Scientist: The binder covers a helix and several loops on its target, a DUF4352 domain-containing protein from Enterococcus. That surface mixes hydrophobic and acidic side chains.

The target sequence is MDRAEYSANFSEDWNGLTTNINKVVIVELSDDEIEMQGLENKYDVQVYFEITNNSDMDFDTYPDQATMVVEGQQIEAEMFLSDSIGGEILSGVTKEGIVTFSVPKIEDVSNVSNIRLKWSASYDIENYDEDNYKDFDVTFDLTK

The starting binder, a 64-residue minibinder with two helices, is MKLTEEERQAIKSLREEYEEKREKVPKRTREPNLKETLKIDEEARKRFAELISPILERIWEEEQ

A model of the two together, with the target as the first chain:
Amino acid sequence: MDRAEYSANFSEDWNGLTTNINKVVIVELSDDEIEMQGLENKYDVQVYFEITNNSDMDFDTYPDQATMVVEGQQIEAEMFLSDSIGGEILSGVTKEGIVTFSVPKIEDVSNVSNIRLKWSASYDIENYDEDNYKDFDVTFDLTK
Amino acid sequence: MKLTEEERQAIKSLREEYEEKREKVPKRTREPNLKETLKIDEEARKRFAELISPILERIWEEEQ
């Protein structure tokens, strides 16, 4: 197993919902680890989310259903390998956890410069008169 | 980690069942589909944990 840990300094606030991504870990899996996952991909990309609801509203957010682009590959988050941080986040609550992507090929786990992530958040979605839905689509640098 | 053939097939079957359930969710551009997929995912996580826990315990005991 080969492993590289990166800093990512992503922080965005949307109507009091603050999403931080401060760490990304990229792992080359052993054959035994691949077999235990029940998959065939050799690499995991692990994205560390911290999400805080600083507002008076309740939000829904779905980072554990994110899409990632890395080295020209479009990968959906792997539910079985991710923490359950998606869904409702009540006023005043912080959730944190790892969202994992099972990736077929990484050229060099120690030399990945960026990733792109897409996920969503919303509040009060029955009110069609408000701009209450956010599609996050962000590319951020990975540094050591 | 040395999975038995039965254990390996159980993991694959669980993943296949999950993928089939996810494919049946109607595609929409708004959040209702994401909540429905969340429910499917939470059920799958529970079943996966229940499947994996005794496998890990067996492997641990055999390596003692």

Colleague: The structures and binding outcomes here all come from computation, and none is measured.

Scientist: Does the binder mutation R15M make a better or a worse binder?

Colleague: A far worse one, by prediction. Arg15, in the binder's first helix, forms a salt bridge with target Glu78, hydrogen-bonds to the Gln37 backbone and packs against Gly38, Leu39 and Phe80. Methionine can make neither polar contact, and no reliable pose emerges.

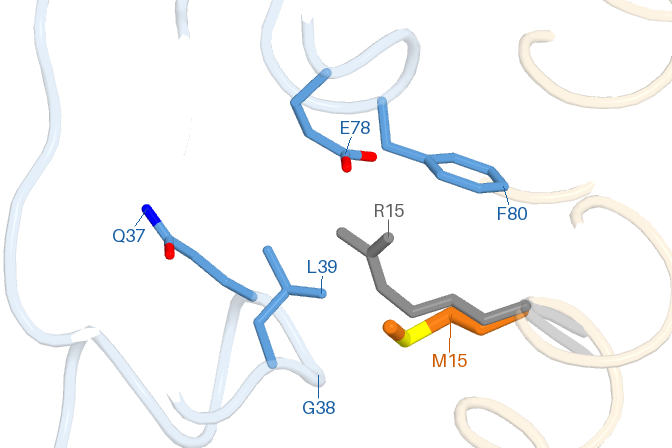
R15M laid onto the earlier pose near Gln37, Glu78 and Phe80, with the old side chain gray, the new one orange and target residues blue. These views use one predicted model apiece and draw its polar contacts as dashes; the text goes by what most predictions agree on, which may be fewer bonds.

Scientist: Any binding penalty from I52L, in the second helix?

Colleague: None predicted, and no bonus either. Both side chains only graze target Met36. The starting design remains the baseline, our best so far.

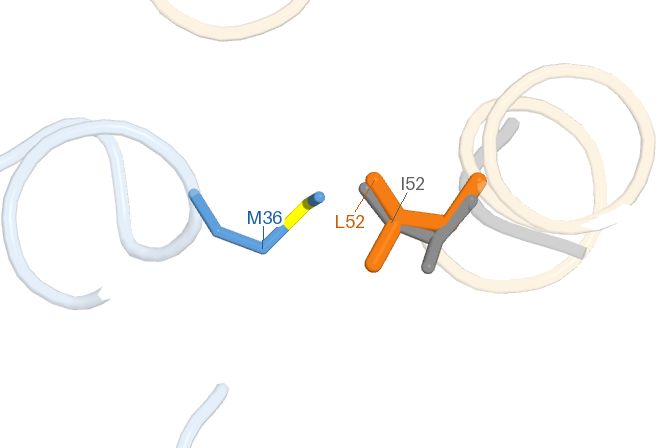
I52L beside target Met36.

Scientist: How would binding shift with R15Q?

Colleague: It is predicted to weaken. Glutamine can hydrogen-bond but has no charge to pair with target Glu78, which may be the problem, though the pose is too uncertain to tell.

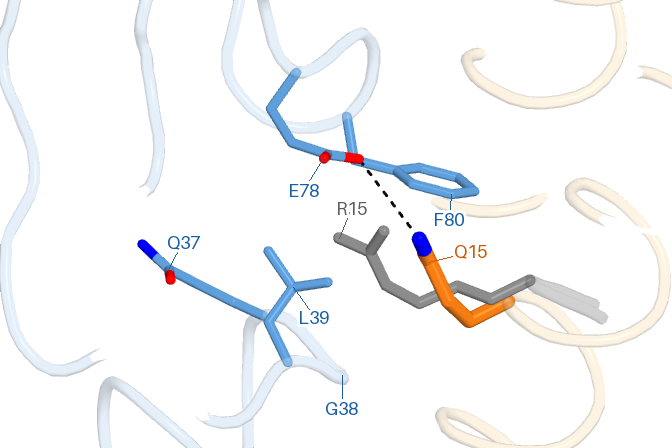
R15Q near target Gln37, Glu78 and Phe80.

Scientist: Is the interaction likely to be reinforced by E31Q, in the binder's connecting loop?

Colleague: No, likely left as is. Glutamine removes a negative charge near target Asp60, but gives up hydrogen bonds to Tyr62 and Ser122, resting against Ile125 and Tyr133. Those effects may cancel.

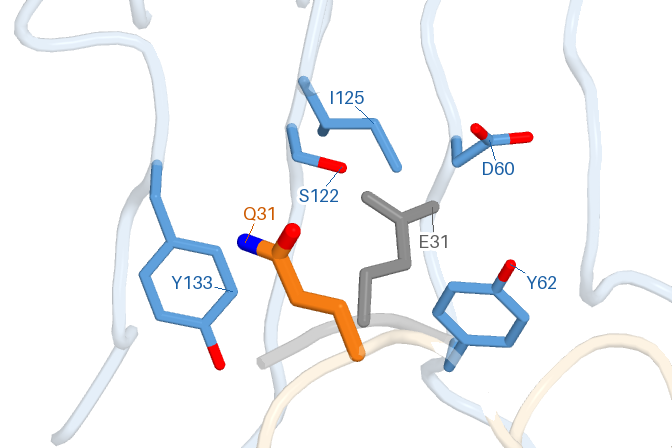
E31Q among target Asp60, Tyr62, Ser122, Ile125 and Tyr133.

Scientist: Is the binder better or worse with T29F, in the same loop?

Colleague: Neither; it is predicted to stay comparable. Threonine only brushes target Tyr133, and phenylalanine finds no lasting partner. Binder Glu31 loses its bond to target Ser122 without apparent cost.

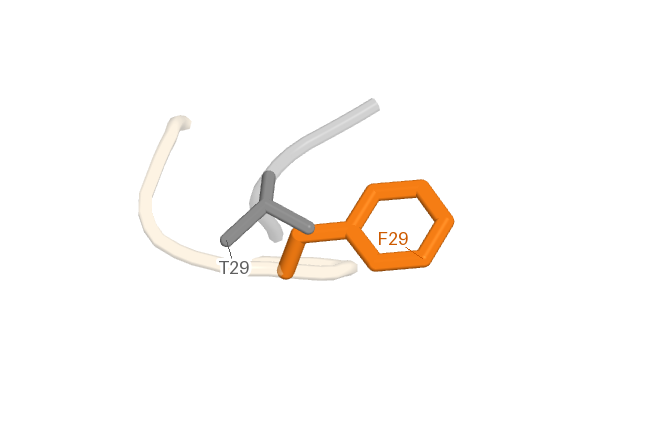
T29F, with no target residue close enough to draw.

Scientist: Does I52Y carry a penalty?

Colleague: No, a predicted bonus. Where isoleucine hardly reached target Met36, tyrosine packs against it and hydrogen-bonds to its backbone. Binder Ile59 joins it there, although Leu14 and Ala44 leave target Phe80. Longer reach with a polar tip probably helps, and Tyr52 enters the baseline.

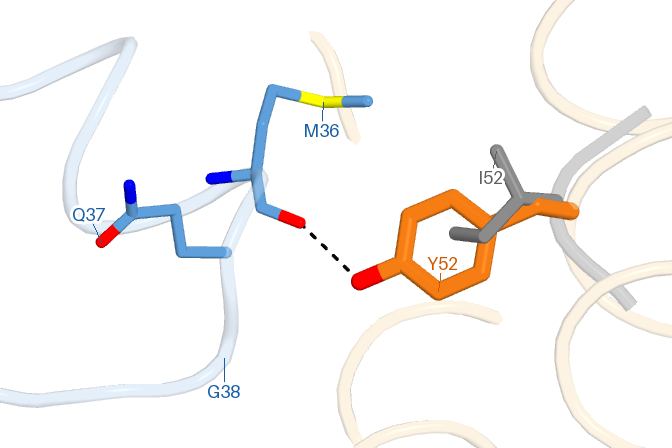
I52Y beside target Met36, Gln37 and Gly38.

Scientist: What shift follows from I11F, R15W and Y18F together, all in the first helix?

Colleague: A large predicted weakening, with no dependable pose. Binder Ile11 skimmed target Gly38, and binder Tyr18 lay against target Met79. Losing the arginine's salt bridge is a plausible cause, but this trial cannot separate the mutations.

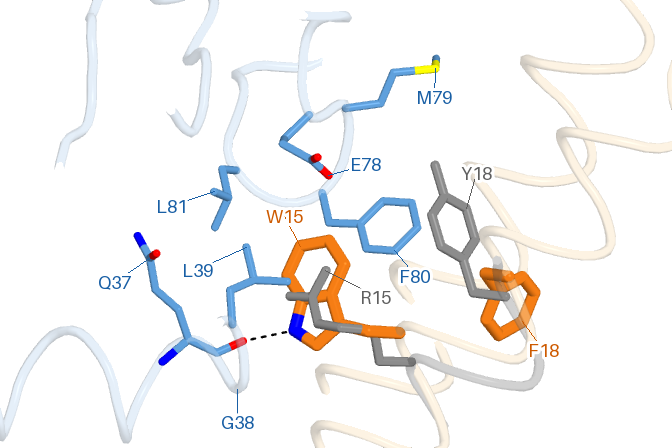
R15W and Y18F near target Glu78, Met79 and Phe80.

Scientist: Does L38N, in the second helix, reinforce the interaction?

Colleague: Yes, it is likely reinforced. Leucine sat against target Gly86, whereas asparagine packs on Tyr62. Binder Thr37 now hydrogen-bonds to target Gln65, and binder Glu42 to target Ser84, despite nearing the like-charged Asp64. A polar side chain may let the helix settle better on these loops. Asn38 is carried forward.

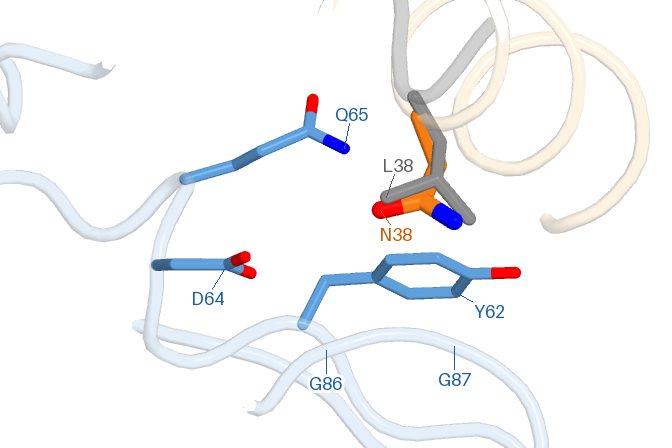
L38N near target Tyr62, Gln65 and Gly86.

Scientist: Better or worse with N38S, D41E and E42P?

Colleague: Worse, as modelled. Serine still touches target Tyr62, but binder Glu41 brings negative charge near target Asp64, and proline loses the bond to target Ser84. The salt bridges from binder Lys35 to target Asp60 and binder Arg45 to target Asp64 also go. Repulsion or a proline-distorted helix could be responsible.

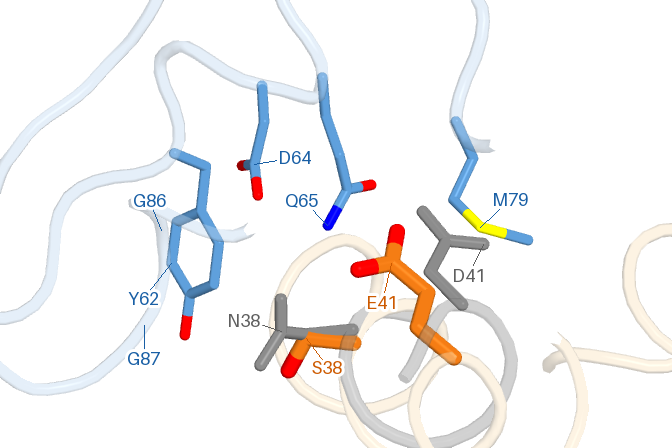
N38S and D41E near target Tyr62, Asp64 and Met79.

Scientist: Any penalty from M1S, at the binder's N-terminus?

Colleague: None; it's a predicted bonus. Methionine was by now barely reaching target Met36, while serine hydrogen-bonds to Glu35, which loses its salt bridge with binder Arg8. Binder Arg22 and Ala44 also gain packing on target Met79 and Phe80, respectively, so the benefit may be spread out. Ser1 joins the baseline.

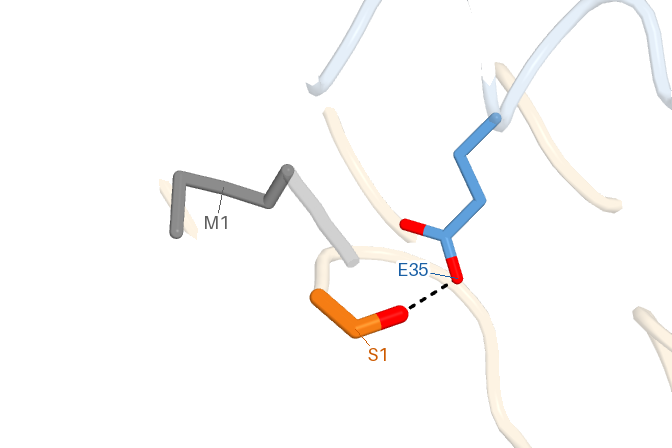
M1S beside target Glu35, with the old binder laid onto the new pose.

Scientist: How would binding shift with I11F, R15Q and E42R?

Colleague: It is expected to weaken sharply. Binder Phe11 finds no steady partner, and Arg42, like the glutamate before it, only skims the target. Binder Gln15 loses the links to target Glu78 and Gln37, and binder Arg45 its bridge to target Asp64. R15Q was already unfavorable alone, so it probably contributes.

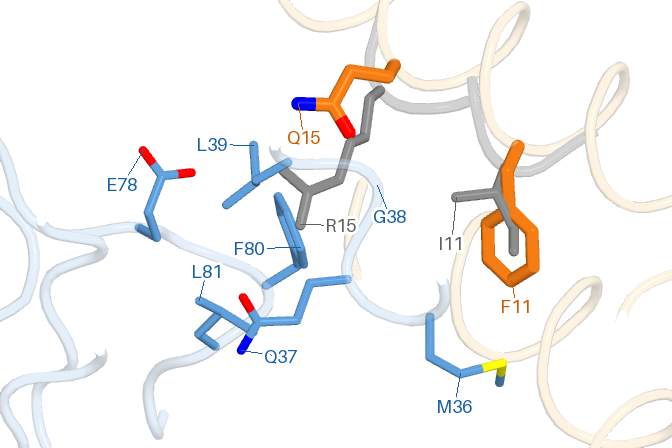
R15Q and I11F near target Gln37, Glu78 and Phe80.

Scientist: Is the interaction reinforced by R15K?

Colleague: No, likely undermined. Lysine keeps the salt bridge to target Glu78, but its backbone partner switches from Gln37 to Gly38, and it loses Leu39. Binder Glu19 also approaches the like-charged target Glu40. Charge alone seems insufficient; arginine's broad, flat tip may matter too.

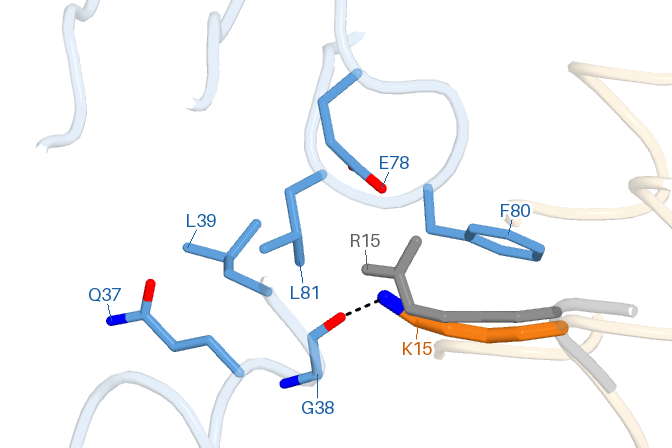
R15K near target Gly38, Leu39 and Glu78.

Scientist: Does R15F make a better or a worse binder?

Colleague: A worse one, by prediction. The ring preserves packing on target Gly38, Leu39 and Phe80, but offers no salt bridge or hydrogen bond. Packing alone seems insufficient as well, and the baseline keeps Arg15.

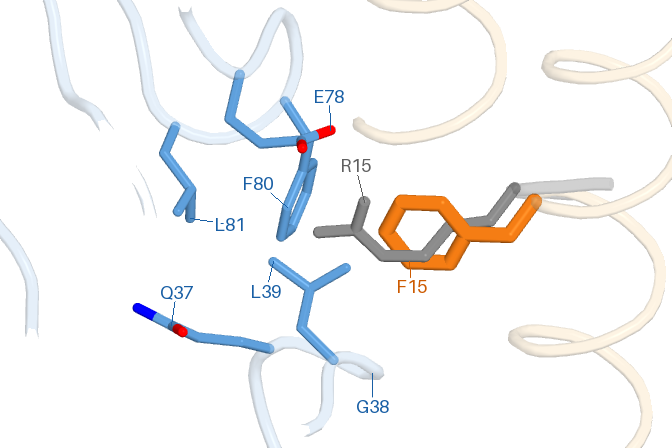
R15F against target Gly38, Leu39 and Phe80.

Scientist: Any cost to L34Y, early in the second helix?

Colleague: No predicted cost or gain. Both residues pack against target Tyr62 and Gln65 and hydrogen-bond to Gln65 through their own backbone, so the ring adds no new partner.

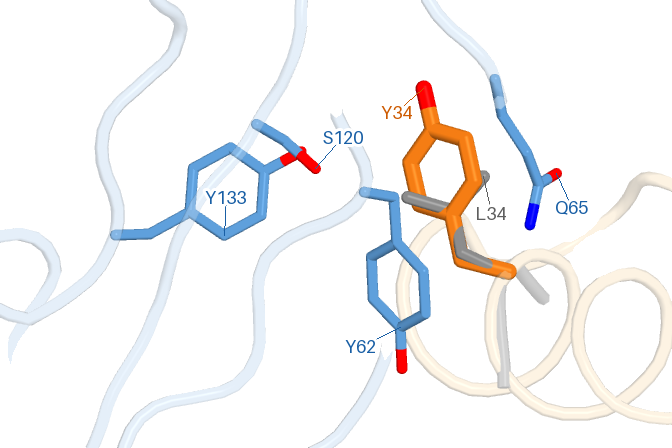
L34Y beside target Tyr62 and Gln65.

Scientist: How would binding shift with E31R, F48W and Y52K?

Colleague: It would probably strengthen. Binder Glu31 had drifted out of contact, and arginine reaches target Tyr133. Tryptophan extends the second helix's packing from target Phe80 to Gln37 and Leu81. Lysine keeps tyrosine's contacts with target Met36, where binder Ile55 and Leu56 replace Ile59. Wider coverage and positive charge may suit this acidic target, but no single mutation can be credited. All three enter the baseline.

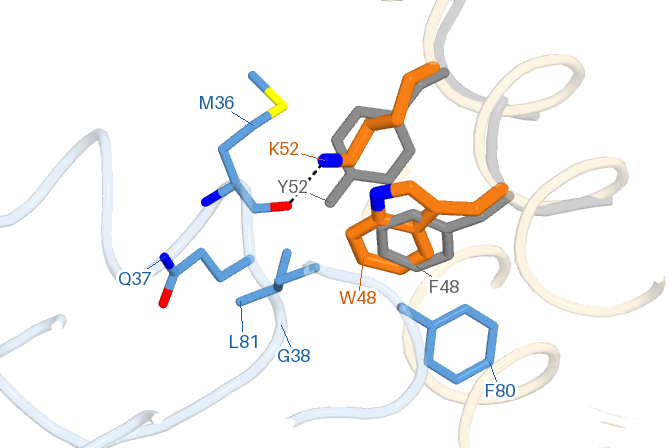
F48W and Y52K near target Met36, Gln37, Phe80 and Leu81.

Scientist: Would T29D, D41N and A44G reinforce the interaction?

Colleague: No, it is likely unchanged. Binder position 29 stays out of contact, and Asn41 packs on target Met79 as aspartate did. Glycine loses most of alanine's contact with Met79 and Phe80; why that goes unpenalized is unclear.

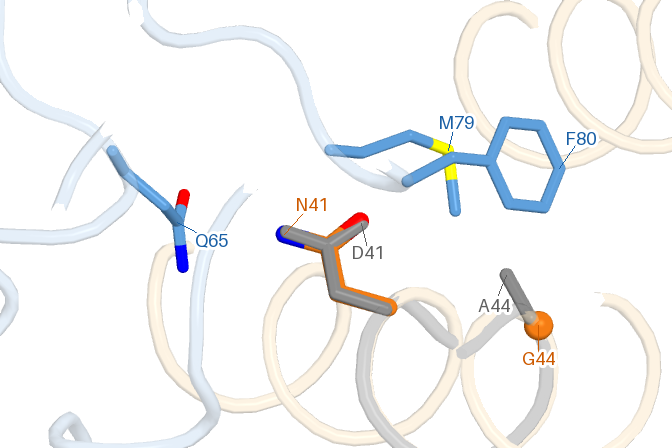
D41N and A44G near target Gln65, Met79 and Phe80.

Scientist: Better or worse with D41N alone?

Colleague: Comparable, as computed. Asparagine sheds a negative charge but now only brushes target Asp64, Gln65 and Met79, suggesting that little depends on that charge.

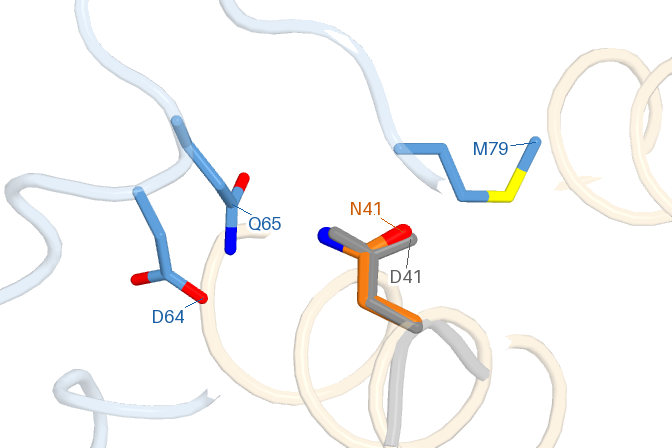
D41N near target Asp64, Gln65 and Met79.

Scientist: Is there a penalty for L34P?

Colleague: Yes, a predicted penalty. Proline still touches target Tyr62, but the backbone hydrogen bond to Gln65 disappears, and binder Thr37 and Asn38 lose their packing. Proline has no backbone NH to donate, which may explain why it fares worse than leucine or tyrosine.

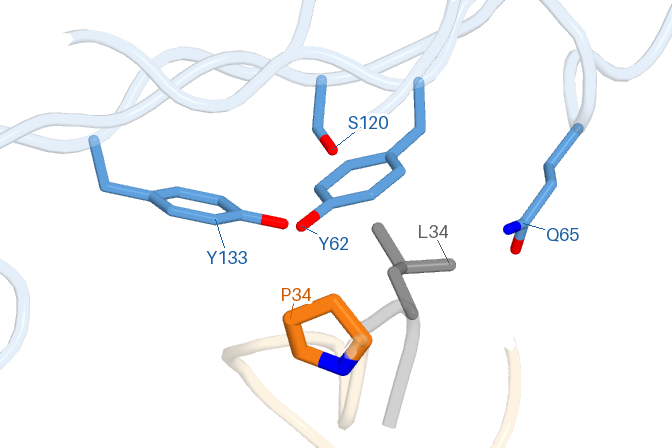
L34P beside target Tyr62 and Gln65.

Scientist: How would binding shift with T37I, in the second helix?

Colleague: It would probably not shift. Both side chains rest against target Gln65, so threonine's hydroxyl appears dispensable in this baseline.

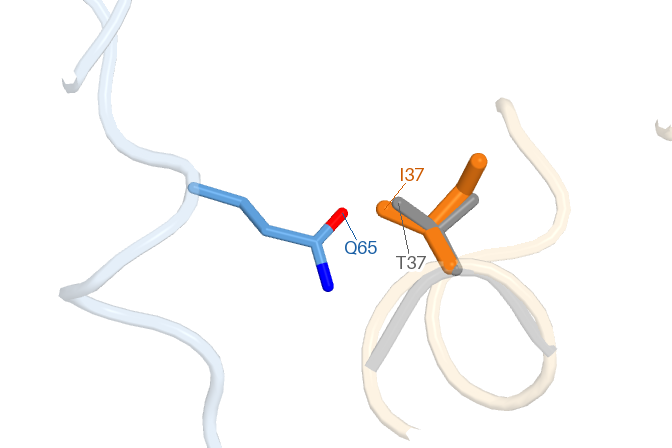
T37I beside target Gln65.

Scientist: Which design comes out best overall?

Colleague: The one carrying M1S, E31R, L38N, F48W and Y52K. It is predicted to bind far better than the start, with a confidently modelled interface.

Its sequence is SKLTEEERQAIKSLREEYEEKREKVPKRTRRPNLKETNKIDEEARKRWAELKSPILERIWEEEQ

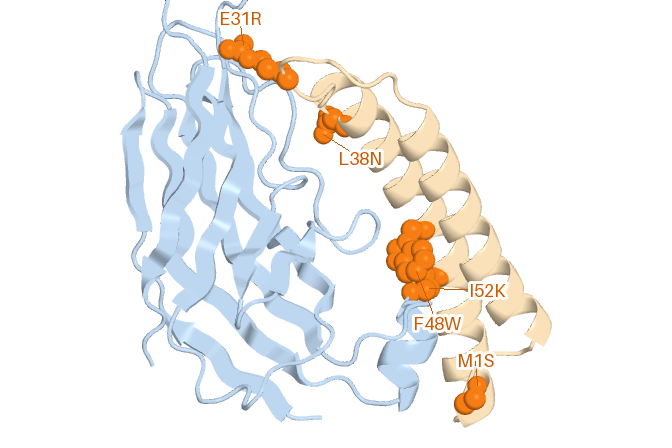
The final complex, with the target pale blue, the binder pale orange and side chains that differ from the start as orange spheres.

Scientist: So what does this target want from a binder?

Colleague: The predictions favor arginine at binder position 15, combining a salt bridge to target Glu78, a backbone hydrogen bond and packing. Every replacement tried fares worse. Binder Tyr18, Ala44 and Trp48 cover the hydrophobic patch around target Met79 and Phe80, while binder Arg45 bridges to target Asp64, although no trial mutates that arginine.

They also favor a long side chain with a polar tip at binder position 52, reaching target Met36; asparagine over leucine at 38, beside target Tyr62; and serine over methionine at 1, beside target Glu35. Position 34 accepts leucine or tyrosine, both keeping the backbone bond to target Gln65. Avoid proline there and, more tentatively, changes that break the bridge to target Asp64. Extra bulk with no partner, as at binder position 29, brings no predicted gain.